Reading an antibody interface with HPr, one mutant at a time

How does an antibody grip a surface where acids, bases and amides lie among a few small nonpolar patches? Polar groups give up water when they are buried, so the binder has to offer suitable partners while also fitting the hydrocarbon between them. This site on the phosphocarrier protein HPr from Paenibacillus poses that problem across helices, strands and loops. Every structure and outcome here is a computational prediction, and none comes from an assay.

Target sequence: MLKRSYTLLDPDGLHARPANELVYTAGRYLDCALFAEFDGRRVTLHSILGFLTLTARQGGVLTVTADGPNEIEALDALQAVIEREGIGQLIEAS

Starting antibody Fv: VH: QVQLQQSGPELVKPGASVKISCKASGYTFTTRAMNWVKQRPGQGLEWIGRIYPGDGDTNYSEKFKGKATLTADKSSSTAYMHLSSLTSVDSAVYFCARSGLRYTRNSDMDYWGQGTSVTVSS VL: DILLTQSPAILSVSPGERVSLSCRASQSVRYKLHWYQQRTNGSPRPLIKYQSLLASGIPSRFSGSGSGTDFTLNINSVESEDIADYFCQQSESDPATFGAGTKLELK

Backbone model:
């Protein structure tokens, strides 16, 4: 099991467009359990419906968890979308 | 901690060239683009260009094409800017600045070097 | 290229005043507008990123607002350490561009 956390950058939070980008990317890794967490709420990244229940906002912390086959590749793909699309910035250990 | 350490001041004659270095530490050098920015005294900031050290890809402001050449050395975690055919308008402070996002070139600039002063004396 | 126009060019203020600095883009940059502070002989320092997100270590008297083409940096009670030049930068499209800056000075 691996986790990566991001500071959300979009002033509108995780609205439908960024949500679709993440769920679509997660769909390439169906054998891997993928979750998003914000403010103690955890939802699967394999369903857009779950993602609509997050009330994520700019400056908050989104945590993505991967557990299963290809978990590193899944996290890398999700991170590439998150940063490329300006959705979030990785919180690096210091 | 993330740090960008630039080479020291340059005093040069018109027509010469200079090569400015920017040594990165505290992060994986190949994962972030390095930007270069010019500032003349009392002037604003001008973006010169950007290099992504991971693949060597560059993008330049049109104003600086033919003037600036950006390179990176992965083994030393050092970005370089070469300025050619210097004239008095090239006298400025030059900054390196790291892109804040890992998987894109277009970003805010989250860490800046201390600046390198270049003076072209007539 | 996206032109960023900052106004005023120079702003004279007294400590404790509320100030607003403008950055206007020639076309939409959505929320990808960033602000920097530069003190005399210093390097630019991130203040606000992505329209309104405070950069790390920046005091809460700084805030950002606006969207699309019109952006504002606010300082709700100016302190003497805030005397500096302020620049906006867009990251919506290449080439990256900066505004010409606003110089904040004491009366």
């Amino acid at each position: 099991m691996l986790k990566r956390s991001y500071t959300l950058l979009d002033p509108d939070g995780l609205h439908a467009r960024p949500a679709n980008e993440l769920v679509y990317t997660a769909g390439r890794y169906l054998d891997c359990a993928l979750f998003a967490e914000f403010d103690g709420r955890r939802v699967t990244l394999h369903s857009i419906l779950g993602f609509l229940t997050l009330t994520a906002r700019q400056g908050g912390v989104l945590t993505v968890t991967a557990d299963g086959p290809n978990e590193i590749e899944a996290l890398d793909a999700l991170q590439a979308v998150i940063e490329r699309e300006g959705i979030g910035q990785l919180i690096e250990a210091s | 901690q993330v740090q960008l350490q630039q080479s020291g001041p340059e005093l040069v004659k018109p027509g010469a060239s200079v090569k400015i270095s920017c040594k990165a530490s505290g992060y994986t050098f190949t994962t972030r683009a390095m930007n270069w920015v010019k500032q003349r005294p009392g002037q604003g900031l001008e973006w010169i260009g950007r290099i992504y050290p991971g693949d060597g890809d560059t993008n330049y402001s049109e104003k600086f094409k033919g003037k600036a050449t950006l390179t990176a050395d992965k083994s030393s975690s050092t970005a370089y800017m070469h300025l050619s055919s210097l004239t008095s308008v090239d006298s400025a402070v030059y900054f390196c600045a790291r892109s804040g996002l890992r998987y894109t070139r277009n970003s805010d600039m989250d860490y800046w070097g201390q600046g390198t002063s270049v003076t072209v004396s007539s | 290229d996206i032109l960023l126009t900052q106004s005023p060019a120079i702003l004279s203020v007294s400590p404790g005043e509320r100030v607003s600095l403008s950055c206007r883009a020639s076309q939409s940059v959505r929320y990808k507008l960033h602000w920097y502070q530069q003190r005399t002989n210093g390097s630019p320092r991130p203040l606000i990123k992505y329209q309104s997100l405070l950069a790390s270590g920046i005091p809460s008297r700084f805030s950002g607002s606006g969207s699309g083409t019109d952006f504002t940096l606010n300082i709700n009670s100016v302190e003497s350490e805030d005397i500096a030049d302020y620049f906006c930068q867009q990251s919506e499209s290449d080439p990256a561009t900066f505004g010409a800056g606003t110089k904040l000075e004491l009366k």

The prefixes H: and L: mark the antibody's heavy and light chains, each numbered sequentially, and unprefixed residues belong to HPr. Each mutant is compared with the reference, the best design so far.

We begin in CDR-H3 with H:R102P and H:Y103G. H:Arg102 lies against Glu83 and hydrogen-bonds to it through its own backbone, while H:Tyr103 covers Gln79, Ala80 and Glu83. Under these substitutions, predicted affinity goes down, so the starting design remains the reference. No reliable bound structure emerges. Proline lacks a backbone NH and glycine lacks a side chain, so either could loosen the hold on this helix.

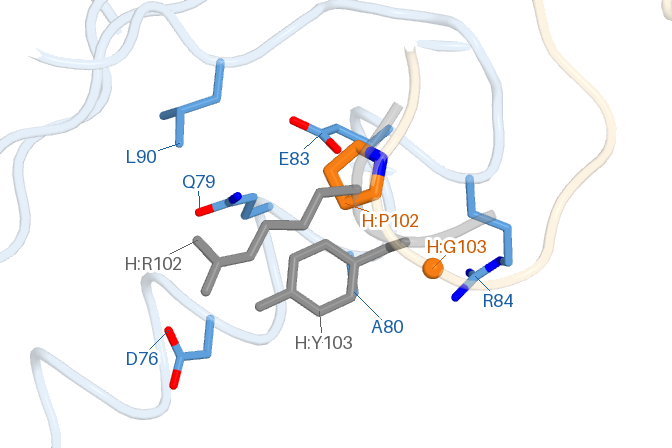
H:R102P and H:Y103G are laid onto the earlier pose near Gln79, Ala80 and Glu83, with old side chains gray, new ones orange and target residues blue. In every panel, a dashed line is a polar contact in that particular model; the discussion ignores those that don't recur across predictions.

In the same loop, H:L101S replaces a leucine touching Leu9, Glu83 and Gln89, and H:T104P a threonine resting on Arg84. In simulations of the complex, this mutant is predicted to bind more favorably, and it becomes the reference. H:Ser101 hydrogen-bonds to Glu83, while H:Pro104 makes no lasting contact. H:Tyr103 leaves Ala80, but H:Arg102 gains packing on Leu90 and a salt bridge to Glu92, and H:Asp108 hydrogen-bonds to Gln89. The smaller serine and stiffer proline may together reshape the loop so that their neighbors fit better.

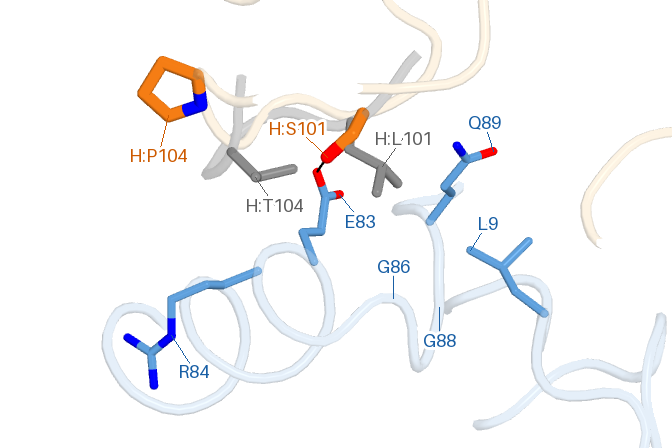
H:L101S and H:T104P are shown with Leu9, Glu83, Arg84 and Gln89.

On the light chain, consider L:Y31G with L:L53R. In CDR-L1, L:Tyr31 lies over Asp10 and Pro11 and hydrogen-bonds to the Gly86 backbone. In CDR-L2, L:Leu53 touches Gln58. With both substitutions in place, the antibody is expected to bind far worse, and neither is kept. Its placement is uncertain, but losing the ring could leave a gap over Pro11, and arginine adds a charge that is costly to bury.

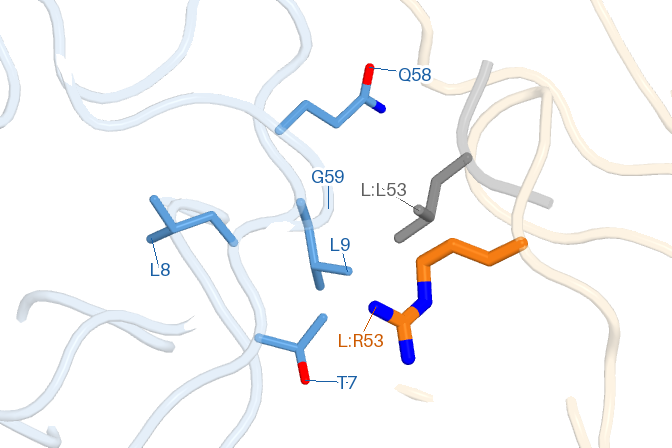
L:L53R is shown with Leu9, Gln58 and Gly59.

L:Y31K puts lysine in place of that tyrosine, alongside H:G100S, at a glycine whose backbone hydrogen-bonds to Gln89. For this mutant, computed affinity falls, and the reference stands. H:Ser100 keeps the backbone bond. L:Lys31 lies along Asp10, Pro11 and Gly86, forms a salt bridge with Asp10 and bonds to the Glu85 backbone. Elsewhere, hydrogen bonds disappear between H:Tyr103 and Glu83, and from H:Asp108 and L:Tyr50 to Gln89. These losses may outweigh the attractive new charge pair.

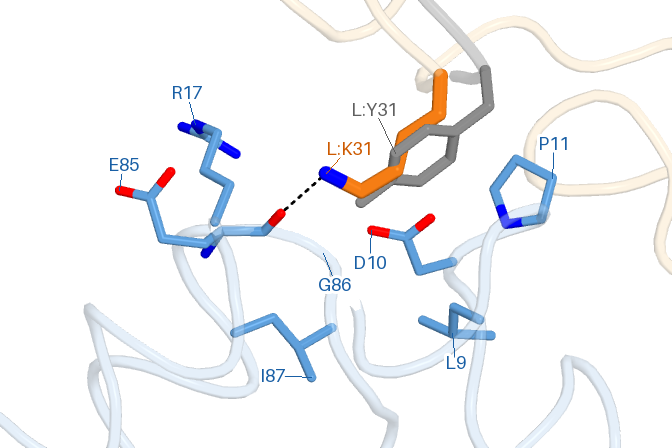
L:Y31K is shown with Asp10, Pro11, Glu85 and Gly86.

Next come H:S101P and H:Y103F. In the reference, H:Ser101 and the backbone of H:Tyr103 hydrogen-bond to Glu83, and the tyrosine leans on Glu83 and Arg84. Under this pair, modelled binding is worse, so we set it aside. H:Pro101 touches Gln89, and H:Phe103 retains only packing on Glu83. H:Gly100 and H:Arg102 lose their backbone bonds to the target, and the arginine leaves Leu90, which suggests a distorted loop.

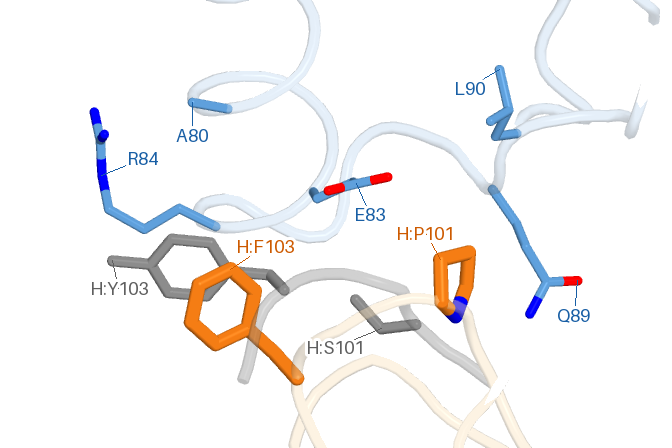
H:S101P and H:Y103F are shown with Glu83, Arg84 and Gln89.

L:Y31Q changes the ring over Asp10 and Pro11, while L:S52A changes a serine that hydrogen-bonds to Gln58. So modified, the antibody's predicted affinity falls sharply, and the reference is unchanged. The new contacts cannot be assigned, though glutamine lacks tyrosine's broad face and alanine lacks serine's hydroxyl.

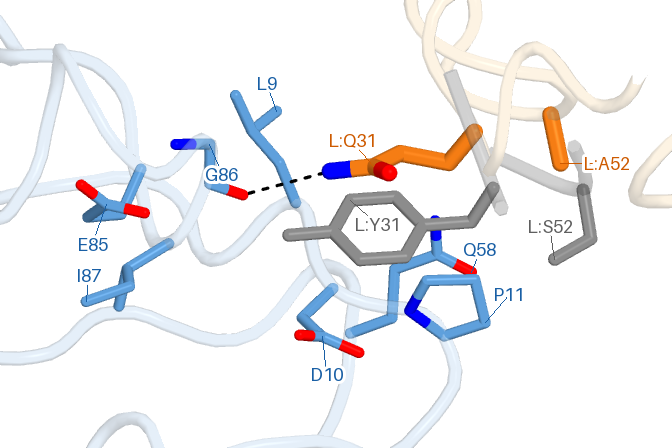
L:Y31Q and L:S52A are shown with Asp10, Pro11 and Gln58.

H:Y103F and L:Y31R alter the tyrosine on Glu83 and Arg84 and the one on Asp10 and Pro11. Under these substitutions, computed affinity goes down steeply, and both are dropped. There is no dependable pose to explain why. Still, a positive side chain at L:31 again accompanies a loss, despite the nearby Asp10.

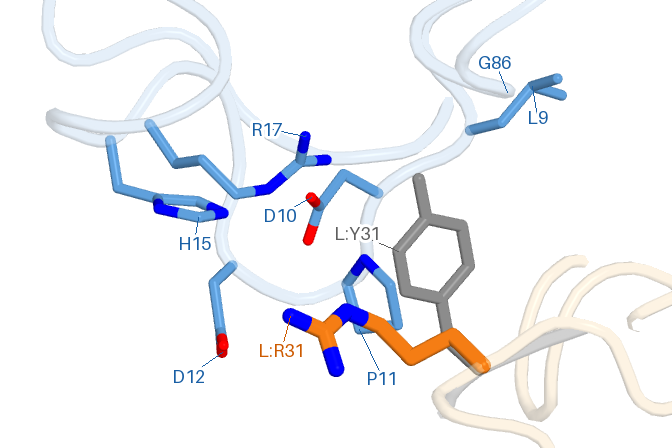
L:Y31R is laid onto the earlier pose near Asp10, Pro11 and Gly86.

H:Y103L replaces the ring beside Glu83 and Arg84, and L:R30K replaces an arginine close to the like-charged Arg17. In simulations, this mutant is predicted to bind far less favorably than the reference, and it is discarded. Its geometry is unresolved. Leucine may cover the helix less well than a flat ring, and lysine preserves the positive charge, so it probably offers little relief near Arg17.

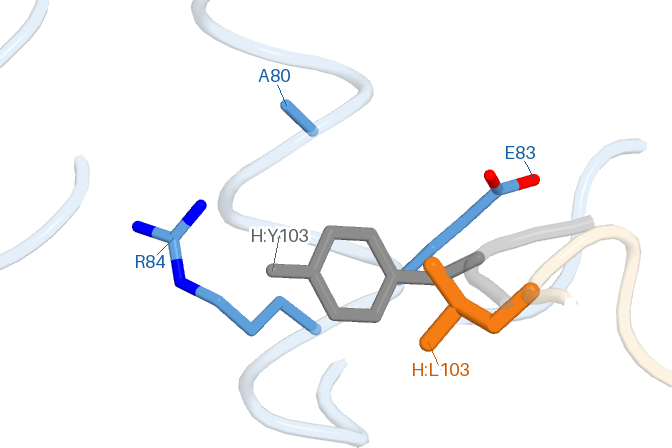
H:Y103L is shown with Ala80, Glu83 and Arg84.

Now take H:R32Y in CDR-H1 and L:P95T in CDR-L3. H:Arg32 forms a salt bridge with Glu92, while L:Pro95 has no persistent partner on HPr. With these in place, the antibody is predicted to bind better, and the mutant becomes the reference. H:Tyr32 hydrogen-bonds to Glu92, L:Thr95 makes no lasting contact, and H:Ser101 now bonds to Gln89. Hydrogen bonds from H:Tyr103 to Glu83 and from L:Tyr50 to Gln89 are lost. Since H:Arg102 already pairs with Glu92, a neutral donor may suit it better than another cation, although the light-chain substitution could also contribute.

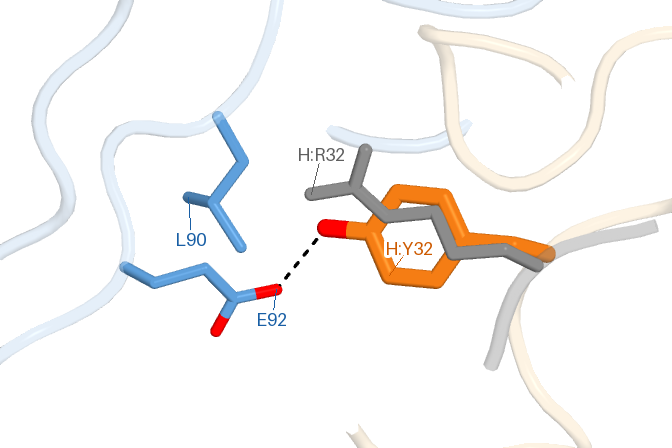
H:R32Y is shown with Leu90 and Glu92.

L:Y50T and L:L53I both lie in CDR-L2. L:Tyr50 rests on Leu9, and its backbone hydrogen-bonds to Gln58, which L:Leu53 also touches. For this mutant, predicted affinity falls far below that of the reference, which we keep. No bound arrangement is convincing. Threonine may be too short to cover Leu9, and branching near the backbone at either position could disturb the loop.

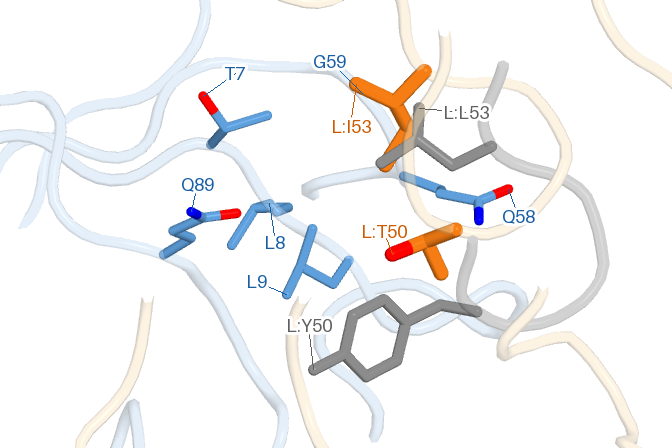
L:Y50T and L:L53I are shown with Leu9, Gln58 and Gln89.

H:Y103M replaces a ring that now lies on Gln79 and Ala80, and L:Y50V replaces the ring on Leu9. Under this pair, modelled binding is far worse, and neither substitution is carried forward. The pose is uncertain, but the result suggests that nonpolar character alone cannot stand in for at least one of these tyrosines.

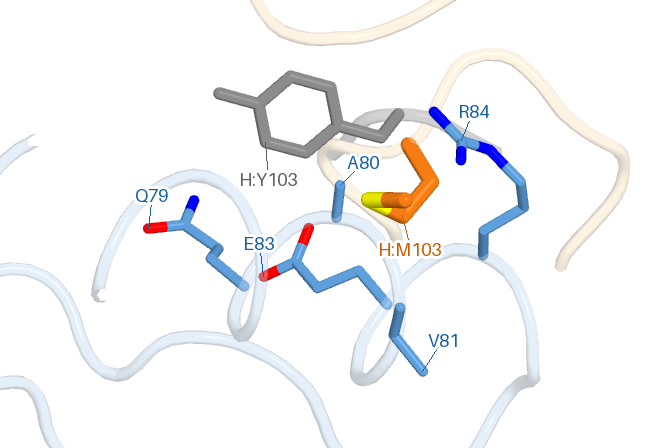
H:Y103M is laid onto the earlier pose near Gln79, Ala80 and Glu83.

H:T31S changes a CDR-H1 threonine with no stable target contact, and H:R105Q changes a CDR-H3 arginine that sits close to Arg84. Through these substitutions, computed affinity rises, and both enter the reference. H:Gln105 lies against Arg84 and hydrogen-bonds to the Glu83 backbone, while L:Tyr50 regains its bond to Gln89. H:Ser31 makes no steady contact either. Trading charge repulsion for a hydrogen bond is the likely explanation, though the substitutions are not tested separately.

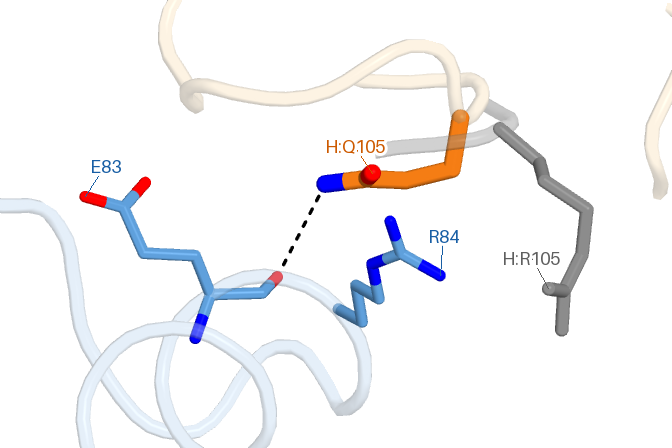
H:R105Q is shown with Glu83 and Arg84.

H:Y103E and H:Q105R place charges along the same helix. H:Tyr103 now spans Gln79, Ala80, Glu83 and Arg84, and H:Gln105 engages Glu83 and Arg84. In simulations, this mutant is predicted to bind less favorably, so the reference holds. H:Glu103 touches only Glu83 and Arg84. H:Arg105 still rests on Arg84, but it brings like charges together and lacks the backbone bond. Reduced coverage and renewed repulsion may both matter.

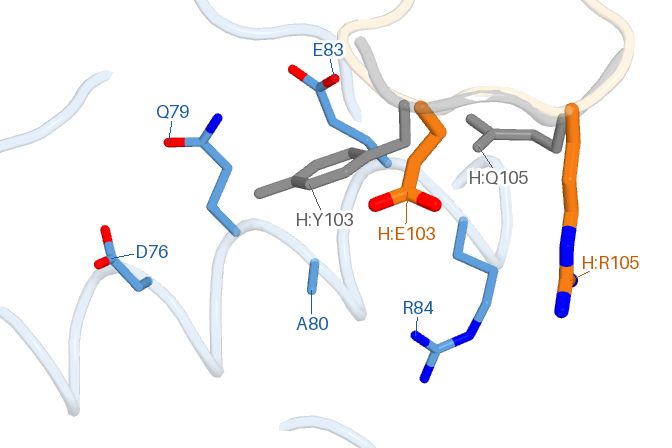
H:Y103E and H:Q105R are shown with Gln79, Ala80, Glu83 and Arg84.

H:S101A and L:Y50I each replace a hydrogen-bond partner of Gln89, and L:Tyr50 also contacts Leu9 and Gln58. With these in place, the antibody is expected to bind far worse, and we leave them out. No trustworthy structure results, but neither new side chain can hydrogen-bond, which could leave Gln89 poorly satisfied.

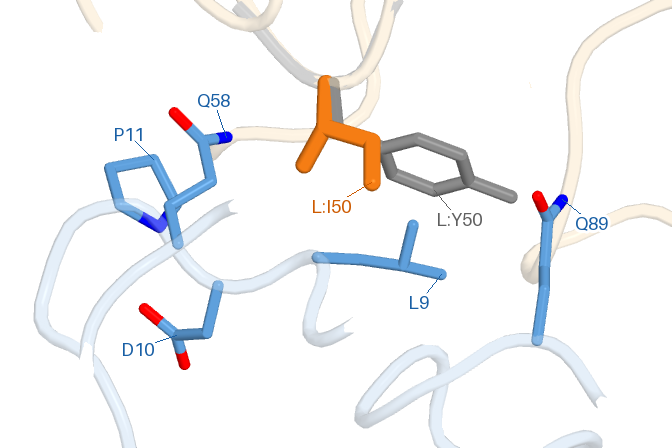
L:Y50I is laid onto the earlier pose near Leu9, Gln58 and Gln89.

H:Y32Q changes the tyrosine bonded to Glu92, and L:Y50F the one bonded to Gln89. For this mutant, predicted affinity falls steeply, and the reference stays. L:Phe50 keeps the Leu9 and Gln58 contacts and touches Gln89 without a hydrogen bond. H:Gln32 only grazes Glu92, while H:Arg102 loses its salt bridge and its packing on Glu83 and Leu90. The shorter glutamine, the missing hydroxyl at L:50, or both may unsettle this network.

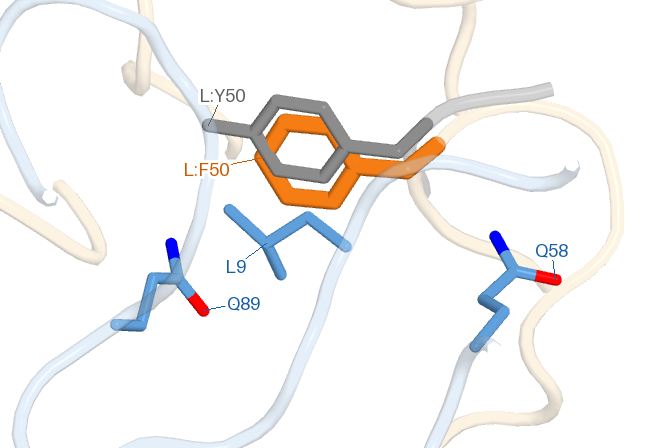
L:Y50F is shown with Leu9, Gln58 and Gln89.

Pairing H:Y32D with L:Y50F alters the same partners of Glu92 and Gln89. With this modification, computed affinity falls sharply, and the pair is not kept. H:Asp32 puts a negative charge beside Glu92, and L:Phe50 contacts Leu9 and Gln58 but not Gln89. H:Ser101 also loses Gln89 and H:Arg102 loses Glu83, although H:Asn106 gains a bond to the Glu83 backbone. Repulsion probably contributes, but its effect cannot be separated from that of L:Y50F.

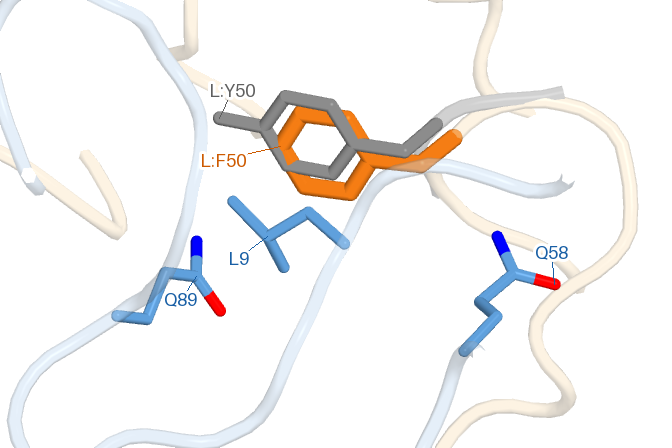
L:Y50F, from the mutant that also carries H:Y32D, is shown with Leu9, Gln58 and Gln89.

The best design overall carries H:T31S, H:R32Y, H:L101S, H:T104P, H:R105Q and L:P95T. It is predicted to bind far better than the starting antibody, and its interface is modelled with confidence.

Final sequence: VH: QVQLQQSGPELVKPGASVKISCKASGYTFTSYAMNWVKQRPGQGLEWIGRIYPGDGDTNYSEKFKGKATLTADKSSSTAYMHLSSLTSVDSAVYFCARSGSRYPQNSDMDYWGQGTSVTVSS VL: DILLTQSPAILSVSPGERVSLSCRASQSVRYKLHWYQQRTNGSPRPLIKYQSLLASGIPSRFSGSGSGTDFTLNINSVESEDIADYFCQQSESDTATFGAGTKLELK

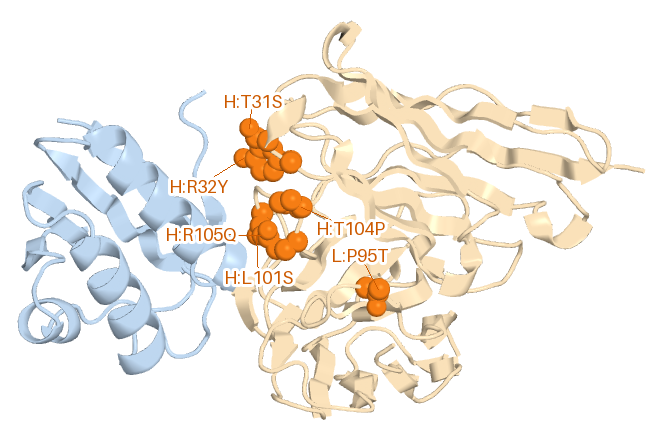
The whole final complex shows HPr in pale blue and the antibody in pale orange, with side chains that differ from the start as orange spheres.

Along the target helix, the predictions favor a tyrosine at H:103 spreading from Gln79 to Arg84, and a neutral amide at H:105. At Glu92, they favor a salt bridge from H:Arg102 and a neutral hydrogen bond from H:Tyr32. Serine at H:101, together with proline at H:104, appears to position CDR-H3, and Gln89 finds polar partners in H:Ser101, H:Asp108, L:Lys49 and L:Tyr50. On the light chain, the favored arrangement keeps tyrosines at L:31 and L:50 over Pro11 and Leu9, with L:Ser52 and L:Leu53 beside Gln58.

The predictions argue against a positive charge at H:105 near Arg84, a negative one at H:32 near Glu92, and proline at H:101 or H:102. Every mutant that replaces H:Tyr103, L:Tyr31 or L:Tyr50 is also predicted to bind worse. Because the substitutions come in pairs, their individual costs remain uncertain, but the pattern favors keeping these rings and tuning charge and loop shape around them.